# Editing a nanobody against glutaredoxin-1

The target was glutaredoxin-1: MSKAFVDGLLQSHKVVVFSKSYCPYCHKARSALDSVNVKPDALQWIEIDDRKDCDEIQNYLGSLTGARSVPRVFINGKFFGGGDDTAAAAKNGKLAKLLQEAGAI

The starting nanobody, numbered sequentially rather than by an antibody scheme: QVQLQESGGGLVQAGGSLRLSCAASGYTISDLFMAWYRQAPGKEREFVAAIFPNDETLYADSVKGRFTISRDNAKNTVYLQMNSLKPEDTAVYYCAAVRHTLGDWTVYWGQGTQVTVSS

Structure prediction before any mutation:
Amino acid sequence: MSKAFVDGLLQSHKVVVFSKSYCPYCHKARSALDSVNVKPDALQWIEIDDRKDCDEIQNYLGSLTGARSVPRVFINGKFFGGGDDTAAAAKNGKLAKLLQEAGAI
Amino acid sequence: QVQLQESGGGLVQAGGSLRLSCAASGYTISDLFMAWYRQAPGKEREFVAAIFPNDETLYADSVKGRFTISRDNAKNTVYLQMNSLKPEDTAVYYCAAVRHTLGDWTVYWGQGTQVTVSS
């Protein structure tokens, strides 16, 4: 169930972020994505902290990415990074390039 | 646990300034993410600013260049300097202390302080 939910999102959206409410690094990732003007319809932002399957989702994300922590940022269905990774990529131009190649900007 | 008390809110004319304070007790803020959120009537609580344990700061786009978050670890207090205030800044401002525990974030909230910016 949680695997199918995650995989479905990754296949149907150009940028997917798994997040928890009021997480400081999630705010950092959002600021980075906003700074490169990601298209609203290309970005799926999922808050998982109130879901009954939250722990299962985090376990699956852990198996995909190497960590259970949020944020988990995916571009074109491929794990990109956490909050610090996303912010660094916004500063050095890599994020804008990846998103342009994905058609998300 | 962590207890937070905000102060410094009030009524101010557009273009004015206010300084909010958030005094913490029950824990040392140097180990915590400290943040300000705000909530206007009928809207969801929104992120304003954060200061990380390493003193890195983060701001919402709507307040960048106008607001400054800072902290005084000796006083266990976090501040929000709010300059060039606009009517859209009118909200209840909440101080938050955020702890990370094994992939989860626990948030401790203050009671809030009202900021009203008149045109």
């Amino acid at each position: 169930m949680s695997k199918a939910f995650v995989d479905g999102l990754l296949q149907s959206h150009k940028v997917v972020v798994f997040s928890k409410s009021y997480c400081p690094y999630c705010h950092k990732a959002r600021s980075a994505l906003d700074s490169v003007n990601v298209k609203p319809d290309a970005l799926q932002w999922i808050e998982i902290d109130d879901r009954k399957d939250c722990d299962e989702i985090q376990n699956y994300l852990g198996s995909l990415t190497g960590a259970r922590s949020v944020p988990r940022v995916f571009i074109n269905g491929k794990f990109f990074g956490g909050g610090d990774d996303t912010a660094a990529a916004a500063k050095n131009g890599k994020l804008a390039k990846l998103l342009q190649e994905a058609g998300a900007i | 646990q962590v207890q937070l008390q905000e102060s410094g809110g009030g009524l101010v004319q557009a273009g004015g300034s206010l300084r909010l304070s958030c005094a913490a007790s029950g824990y040392t803020i140097s180990d915590l993410f400290m943040a300000w959120y705000r909530q206007a009537p009928g809207k969801e609580r929104e992120f304003v600013a954060a200061i990380f344990p390493n003193d890195e700061t983060l701001y919402a786009d709507s307040v960048k260049g106008r607001f400054t978050i800072s902290r005084d670890n000796a006083k266990n207090t976090v501040y929000l300097q709010m300059n060039s205030l606009k009517p859209e800044d009118t909200a209840v401002y909440y101080c938050a202390a955020v702890r990370h525990t094994l992939g989860d974030w626990t948030v401790y909230w203050g009671q809030g302080t009202q900021v009203t910016v008149s045109s």

All structures and changes in binding described here were computed, not measured.

## The CDR2 and CDR3 loops

Following F52D, the nanobody was predicted to bind more weakly, so the starting design remained the incumbent. Its Phe52, in CDR2, had rested against target Pro24 and Tyr25, whereas the aspartate variant could not be placed reliably. A short, charged side chain was probably a poor substitute for a ring covering two other rings.

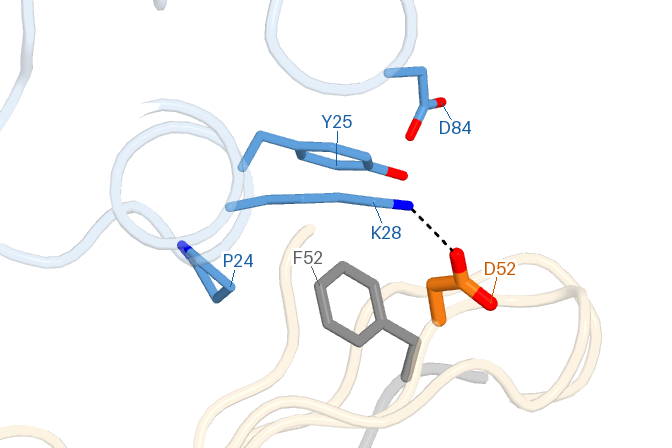
F52D beside target Pro24, Tyr25, Lys28 and Asp84, with the old side chain gray, the new one orange and the target's residues blue. The close-ups each come from a single predicted structure, whose polar contacts are dashed; some don't hold up in repeat predictions, and the text doesn't count them.

The predicted effect of W105Y, in CDR3, was favorable, and this candidate became the incumbent. Tryptophan had contacted target Cys23, Pro24 and Tyr25; tyrosine kept Cys23 and traded the other two for Val70. Binder Val107 also lost contact with target Tyr22. The smaller ring may have fitted well enough to outweigh those losses.

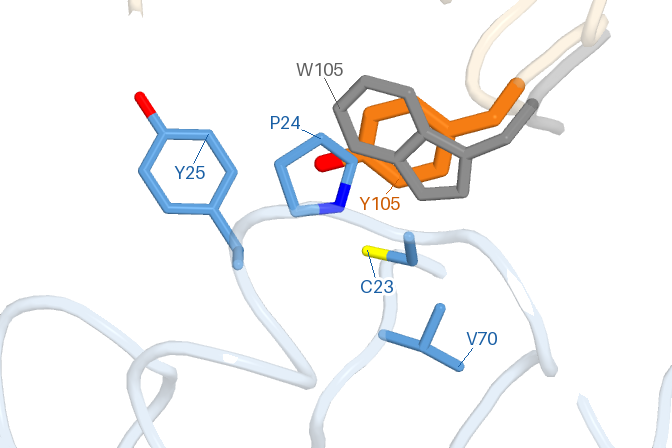
W105Y with target Cys23, Pro24, Tyr25 and Val70.

Modelled with the target, the V98L candidate seemed a weaker binder and was dropped. Valine at this CDR3 position lay against target Pro24, and leucine reached Tyr22 as well. The contacts alone did not explain the decline.

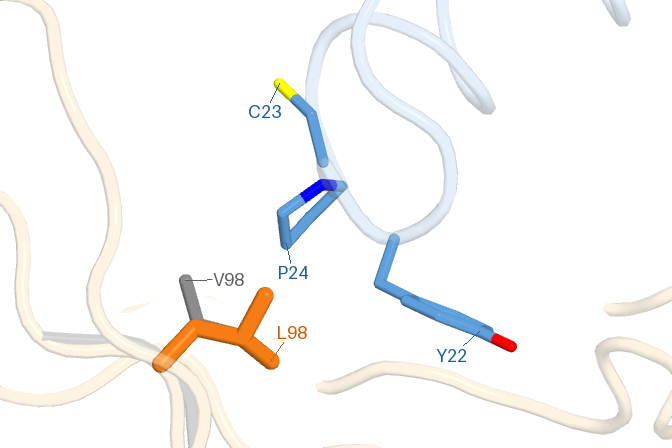
V98L with target Tyr22, Cys23 and Pro24.

The T106I candidate was expected to bind about as well as the incumbent and was not kept. Neither side chain at this CDR3 position made lasting contact with the target, so the added hydrophobic surface presumably had nothing to cover.

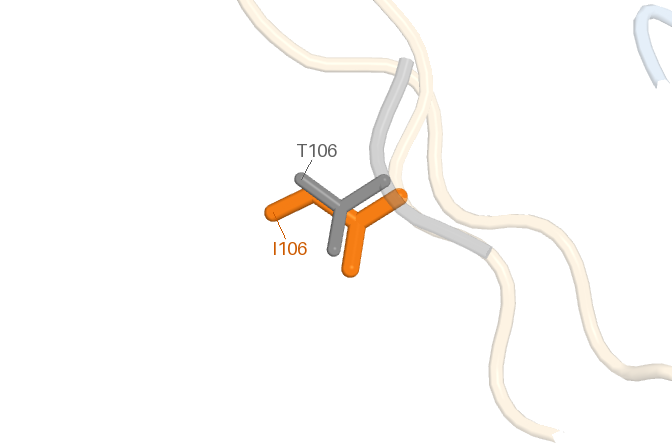
T106I, with no target residue near enough to draw.

Following F52Y, L102N and D104W together, predicted binding was far weaker, and none was retained. Binder Tyr52 preserved the incumbent's packing against target Pro24, Tyr25 and Lys28 and added a hydrogen bond to the Pro24 backbone. Binder Asn102, like the leucine, only grazed target Arg68. Binder Trp104 lay against Arg68 but gave up the aspartate's salt bridge to target Lys20. Losing that charge pair was a plausible cause, though the edits were not separated.

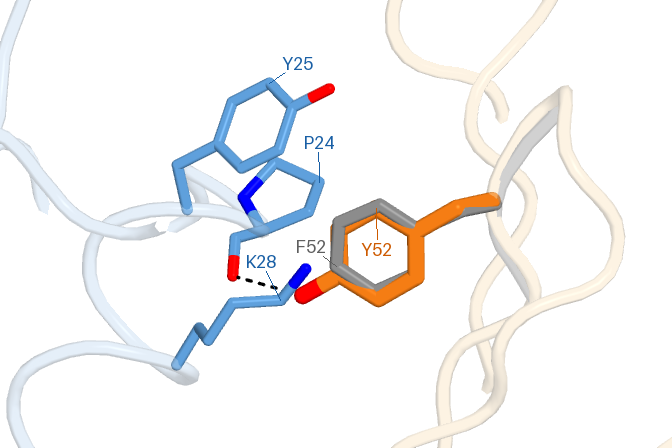
F52Y with target Pro24, Tyr25 and Lys28.

The L102D edit came out neutral for computed binding, and the incumbent stayed. Leucine had only brushed target Arg68, and aspartate formed no lasting contact. Placing a negative charge near an arginine was not enough to produce a salt bridge.

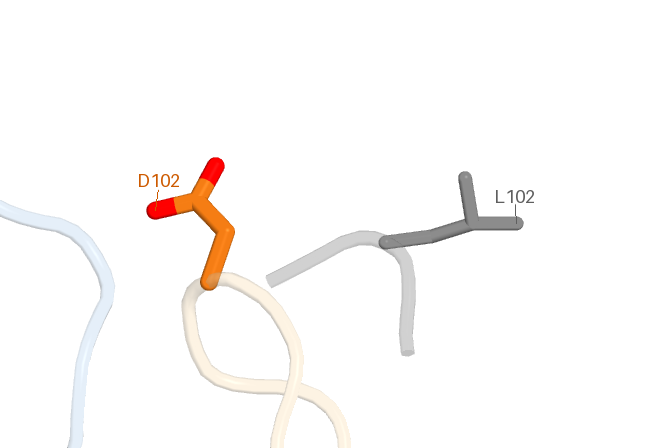
L102D, with the old binder overlaid on the new pose and no target residue close enough to draw.

The Y105G candidate appeared a far weaker binder in the model and was discarded. Tyrosine had sat against target Cys23 and Val70, while glycine held no steady contact. Removing the ring probably left that nonpolar patch uncovered and may also have loosened CDR3.

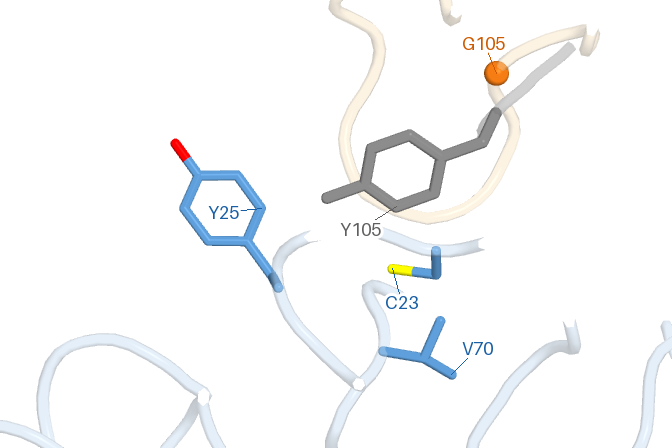
Y105G with target Cys23, Tyr25 and Val70.

The V98M candidate was predicted to bind less avidly than the incumbent and was set aside. Methionine touched target Pro24 just as valine had, so the contacts offered no explanation. One possibility was the cost of holding a more flexible side chain still.

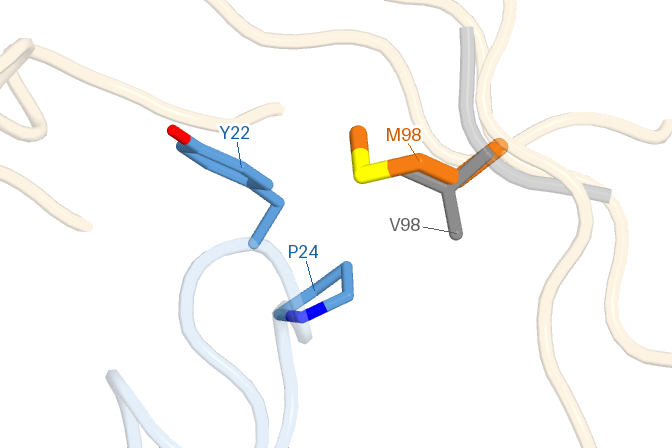
V98M with target Tyr22 and Pro24.

With L58S, V98M and D104Y combined, the nanobody was predicted to bind far more weakly, and the incumbent stood. Previously, binder Leu58 had covered target His27 and Lys28, binder Val98 had met target Pro24, and binder Asp104 had paired with target Lys20. No dependable pose emerged afterward. V98M was already unfavorable alone, and removing a hydrophobic contact and a salt bridge may have compounded it.

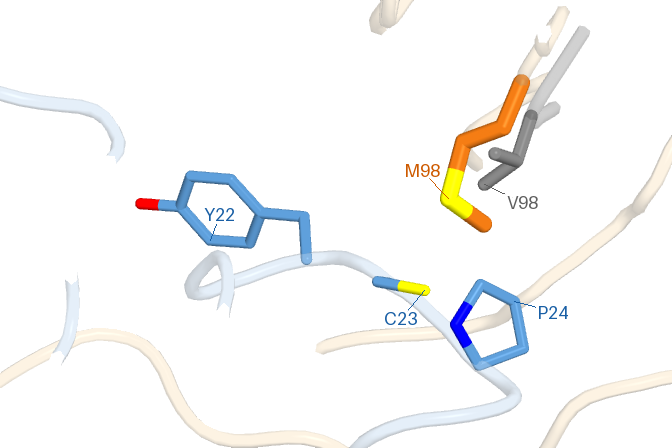
V98M, from the combined candidate, with target Tyr22, Cys23 and Pro24.

The joint effect of L102F, D104I and Y105D was unfavorable for predicted binding, so they were left behind. Binder Phe102 and Ile104 found no steady partners, and the salt bridge to target Lys20 disappeared. Binder Asp105 touched target Tyr22 in place of Cys23 and Val70, and binder Val107 regained its contact with that tyrosine. These contacts apparently could not replace the charge pair and aromatic packing.

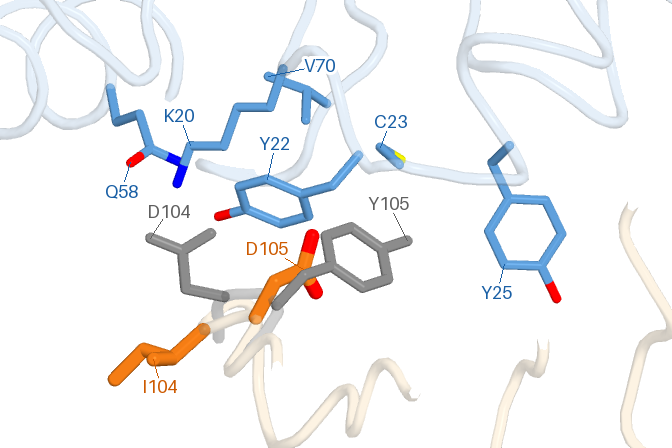
Y105D and D104I with target Lys20, Tyr22, Cys23, Tyr25, Gln58 and Val70.

## CDR1 and the neighboring loops

Modelled in the complex, the F33E candidate seemed a stronger binder, and it became the incumbent. Glutamate at this CDR1 position lay against target Pro24 and Tyr25, as phenylalanine had. Its methylene groups can pack against rings while its carboxylate stays in water, but no new salt bridge or hydrogen bond appeared to account for the gain.

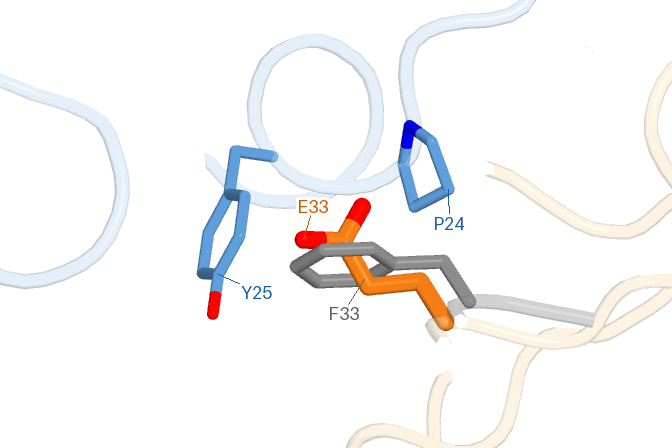
F33E with target Pro24 and Tyr25.

The candidate carrying E33V, E56D and G103Y was expected to bind more avidly than the incumbent, and all three edits were carried forward. Binder Val33 still met target Pro24 and Tyr25. In CDR2, the shorter Asp56 kept the salt bridge to target Lys28 without the glutamate's close approach to target Asp84, which probably eased repulsion between like charges.

In CDR3, Gly103 had only skimmed target Gln58, Arg68 and Ser69, whereas Tyr103 made a backbone hydrogen bond to Arg68. Nearby, binder His100 gained packing against target Tyr25, binder Asp104 a hydrogen bond to target Gln58, and binder Tyr105 further contact with target Val70. The loop may have settled more closely onto the target, but no single edit could be credited.

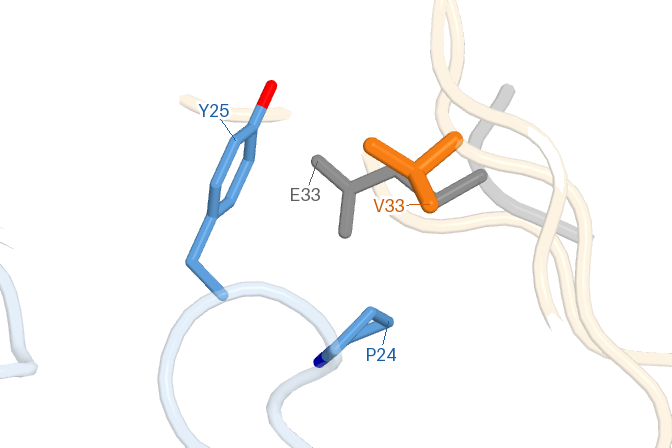
E33V with target Pro24 and Tyr25.

## Around target Pro24 and Arg68

Following V98L, T101R and Y103G, modelled binding was weaker, and the incumbent was unchanged. Binder Leu98 stayed against target Pro24, and Arg101 of the binder, like the threonine, had no steady partner. Binder Gly103 lost the hydrogen bond and merely brushed target Arg68 and Ser69. Binder His100 also came away from target Tyr25, and binder Tyr105 from target Lys20 and Val70. A more flexible CDR3 could explain this, although V98L had already been unfavorable by itself.

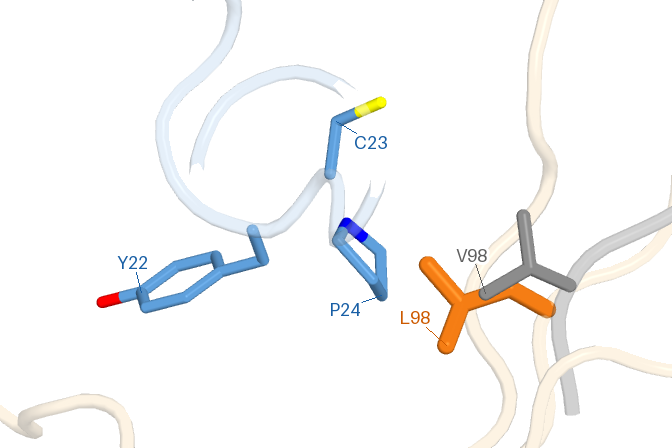
V98L, from the combined candidate, with target Tyr22, Cys23 and Pro24.

The computed effect of V98Q was strongly unfavorable, and the edit was rejected. Glutamine still touched target Pro24, as valine did. It probably brought a polar amide into a nonpolar spot without a hydrogen bond to repay the loss of water.

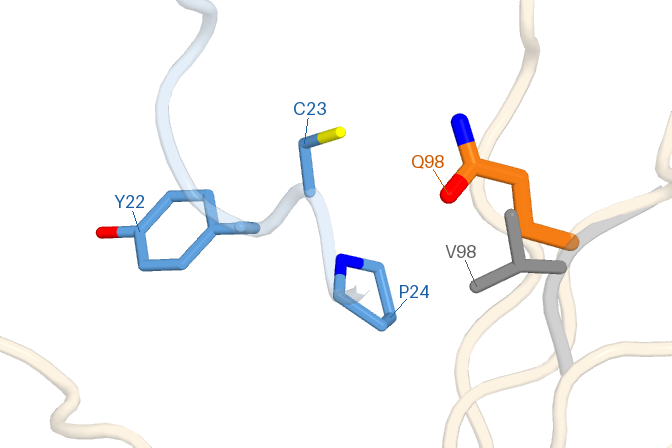
V98Q with target Tyr22, Cys23 and Pro24.

Modelled alone on the current incumbent, V98L again appeared to weaken binding and was not adopted. Leucine kept the contact with target Pro24, and binder Ala50 now touched that proline too. The extra contact brought no predicted benefit, suggesting that side-chain shape mattered more here.

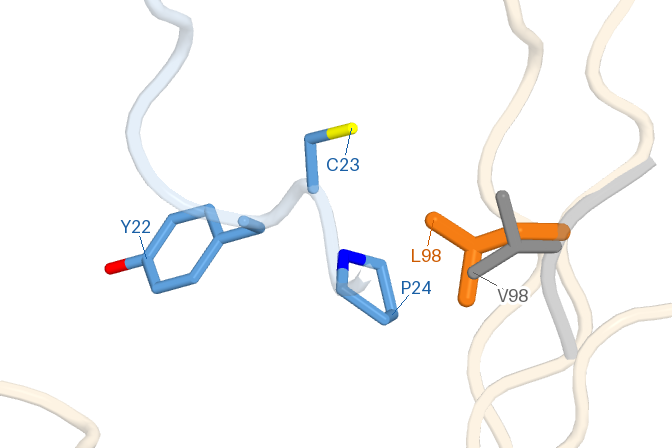
V98L as a single edit, with target Tyr22, Cys23 and Pro24.

The candidate with V33I, F52R and H100R was predicted to bind far less avidly than the incumbent and was dropped. All three original residues had touched target Tyr25, with binder Val33 and Phe52 also covering target Pro24, and Phe52 reaching target Lys28. The new complex was too uncertain to assign contacts. Two arginines may have suited this ring-rich surface poorly, particularly near the positive Lys28.

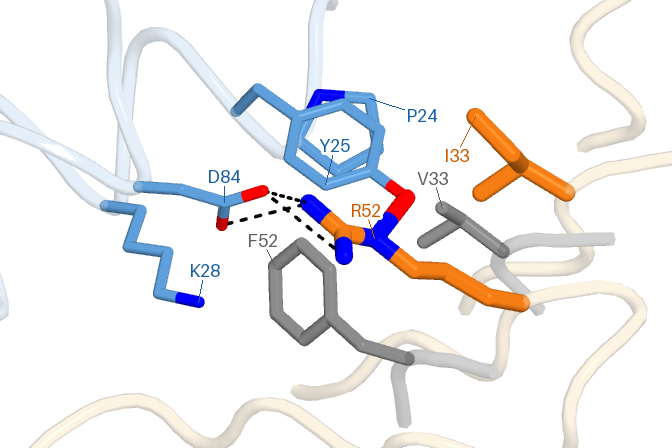
F52R and V33I with target Pro24, Tyr25, Lys28 and Asp84.

Following V98F, the nanobody was predicted to bind about as strongly as before, so valine stayed. Phenylalanine reached target Tyr22 in addition to Pro24. However, binder Tyr37 lost its hydrogen bond to target His27, and binder Asp56 came close to the like-charged target Asp84. Gains and losses may have cancelled, and tolerance of this ring argued against size alone explaining the leucine and methionine results.

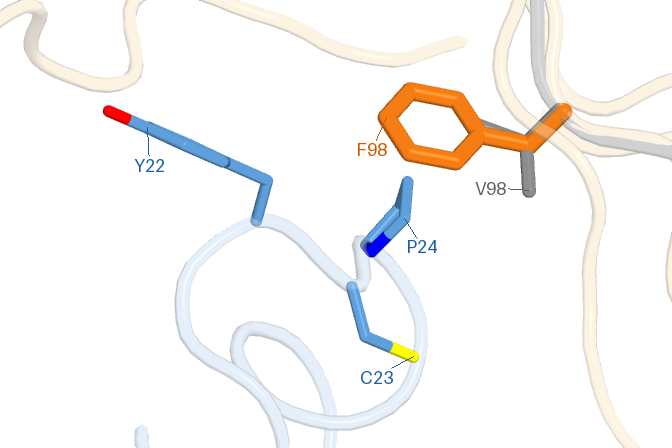
V98F with target Tyr22, Cys23 and Pro24.

Together, P53S, Y103V and D104G had an unfavorable predicted effect and were not kept. Binder Ser53 lost the proline's faint contact with target Tyr25. Binder Val103 retained the backbone hydrogen bond to target Arg68, which therefore did not require tyrosine. Binder Gly104 lost both the salt bridge to target Lys20 and the hydrogen bond to target Gln58, and binder Asp56 no longer paired with target Lys28. The missing polar contacts were the likeliest cause.

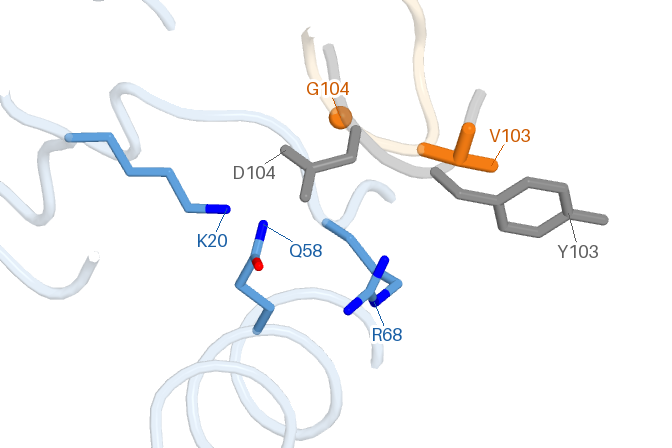
Y103V and D104G with target Lys20, Gln58 and Arg68.

## The whole interface

The best design carried F33V, E56D, G103Y and W105Y relative to the start. It was predicted to bind far better than the starting nanobody, with a confidently modelled interface.

Its sequence was: QVQLQESGGGLVQAGGSLRLSCAASGYTISDLVMAWYRQAPGKEREFVAAIFPNDDTLYADSVKGRFTISRDNAKNTVYLQMNSLKPEDTAVYYCAAVRHTLYDYTVYWGQGTQVTVSS

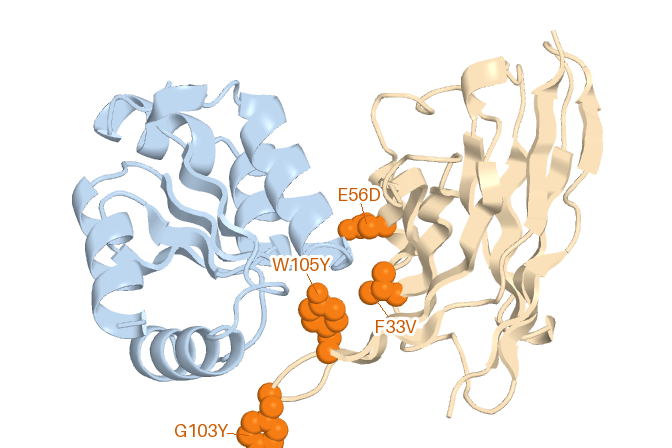
The final complex, with the target pale blue, the binder pale orange and the side chains that differ from the start shown as orange spheres.

The predictions favored a binder that covered target Pro24 and Tyr25, here through Val33, Phe52, Val98 and His100. Phenylalanine suited binder position 52, while position 33 needed no ring and accepted glutamate or valine. Position 98 did best with valine, with phenylalanine about equal. Tyrosine was preferred at 105, against target Lys20, Cys23 and Val70. The unedited framework also contributed, with Tyr37, Arg45 and Trp109 on target Tyr22, and Tyr37 and Phe47 on target His27.

Around that center, the favored design paired binder Asp104 with target Lys20 and Gln58, and binder Asp56 with target Lys28, clear of target Asp84. It also laid binder Leu58 across target His27 and Lys28 and made a backbone hydrogen bond from position 103 to target Arg68. Support for these features came only from combined edits.

The predictions argued against leucine, methionine and especially glutamine at binder position 98, aspartate at 52, and glycine at 105. Every combination that removed Asp104 also fared worse, while single edits at 102 and 106, where the binder had little or no contact, made no appreciable predicted difference.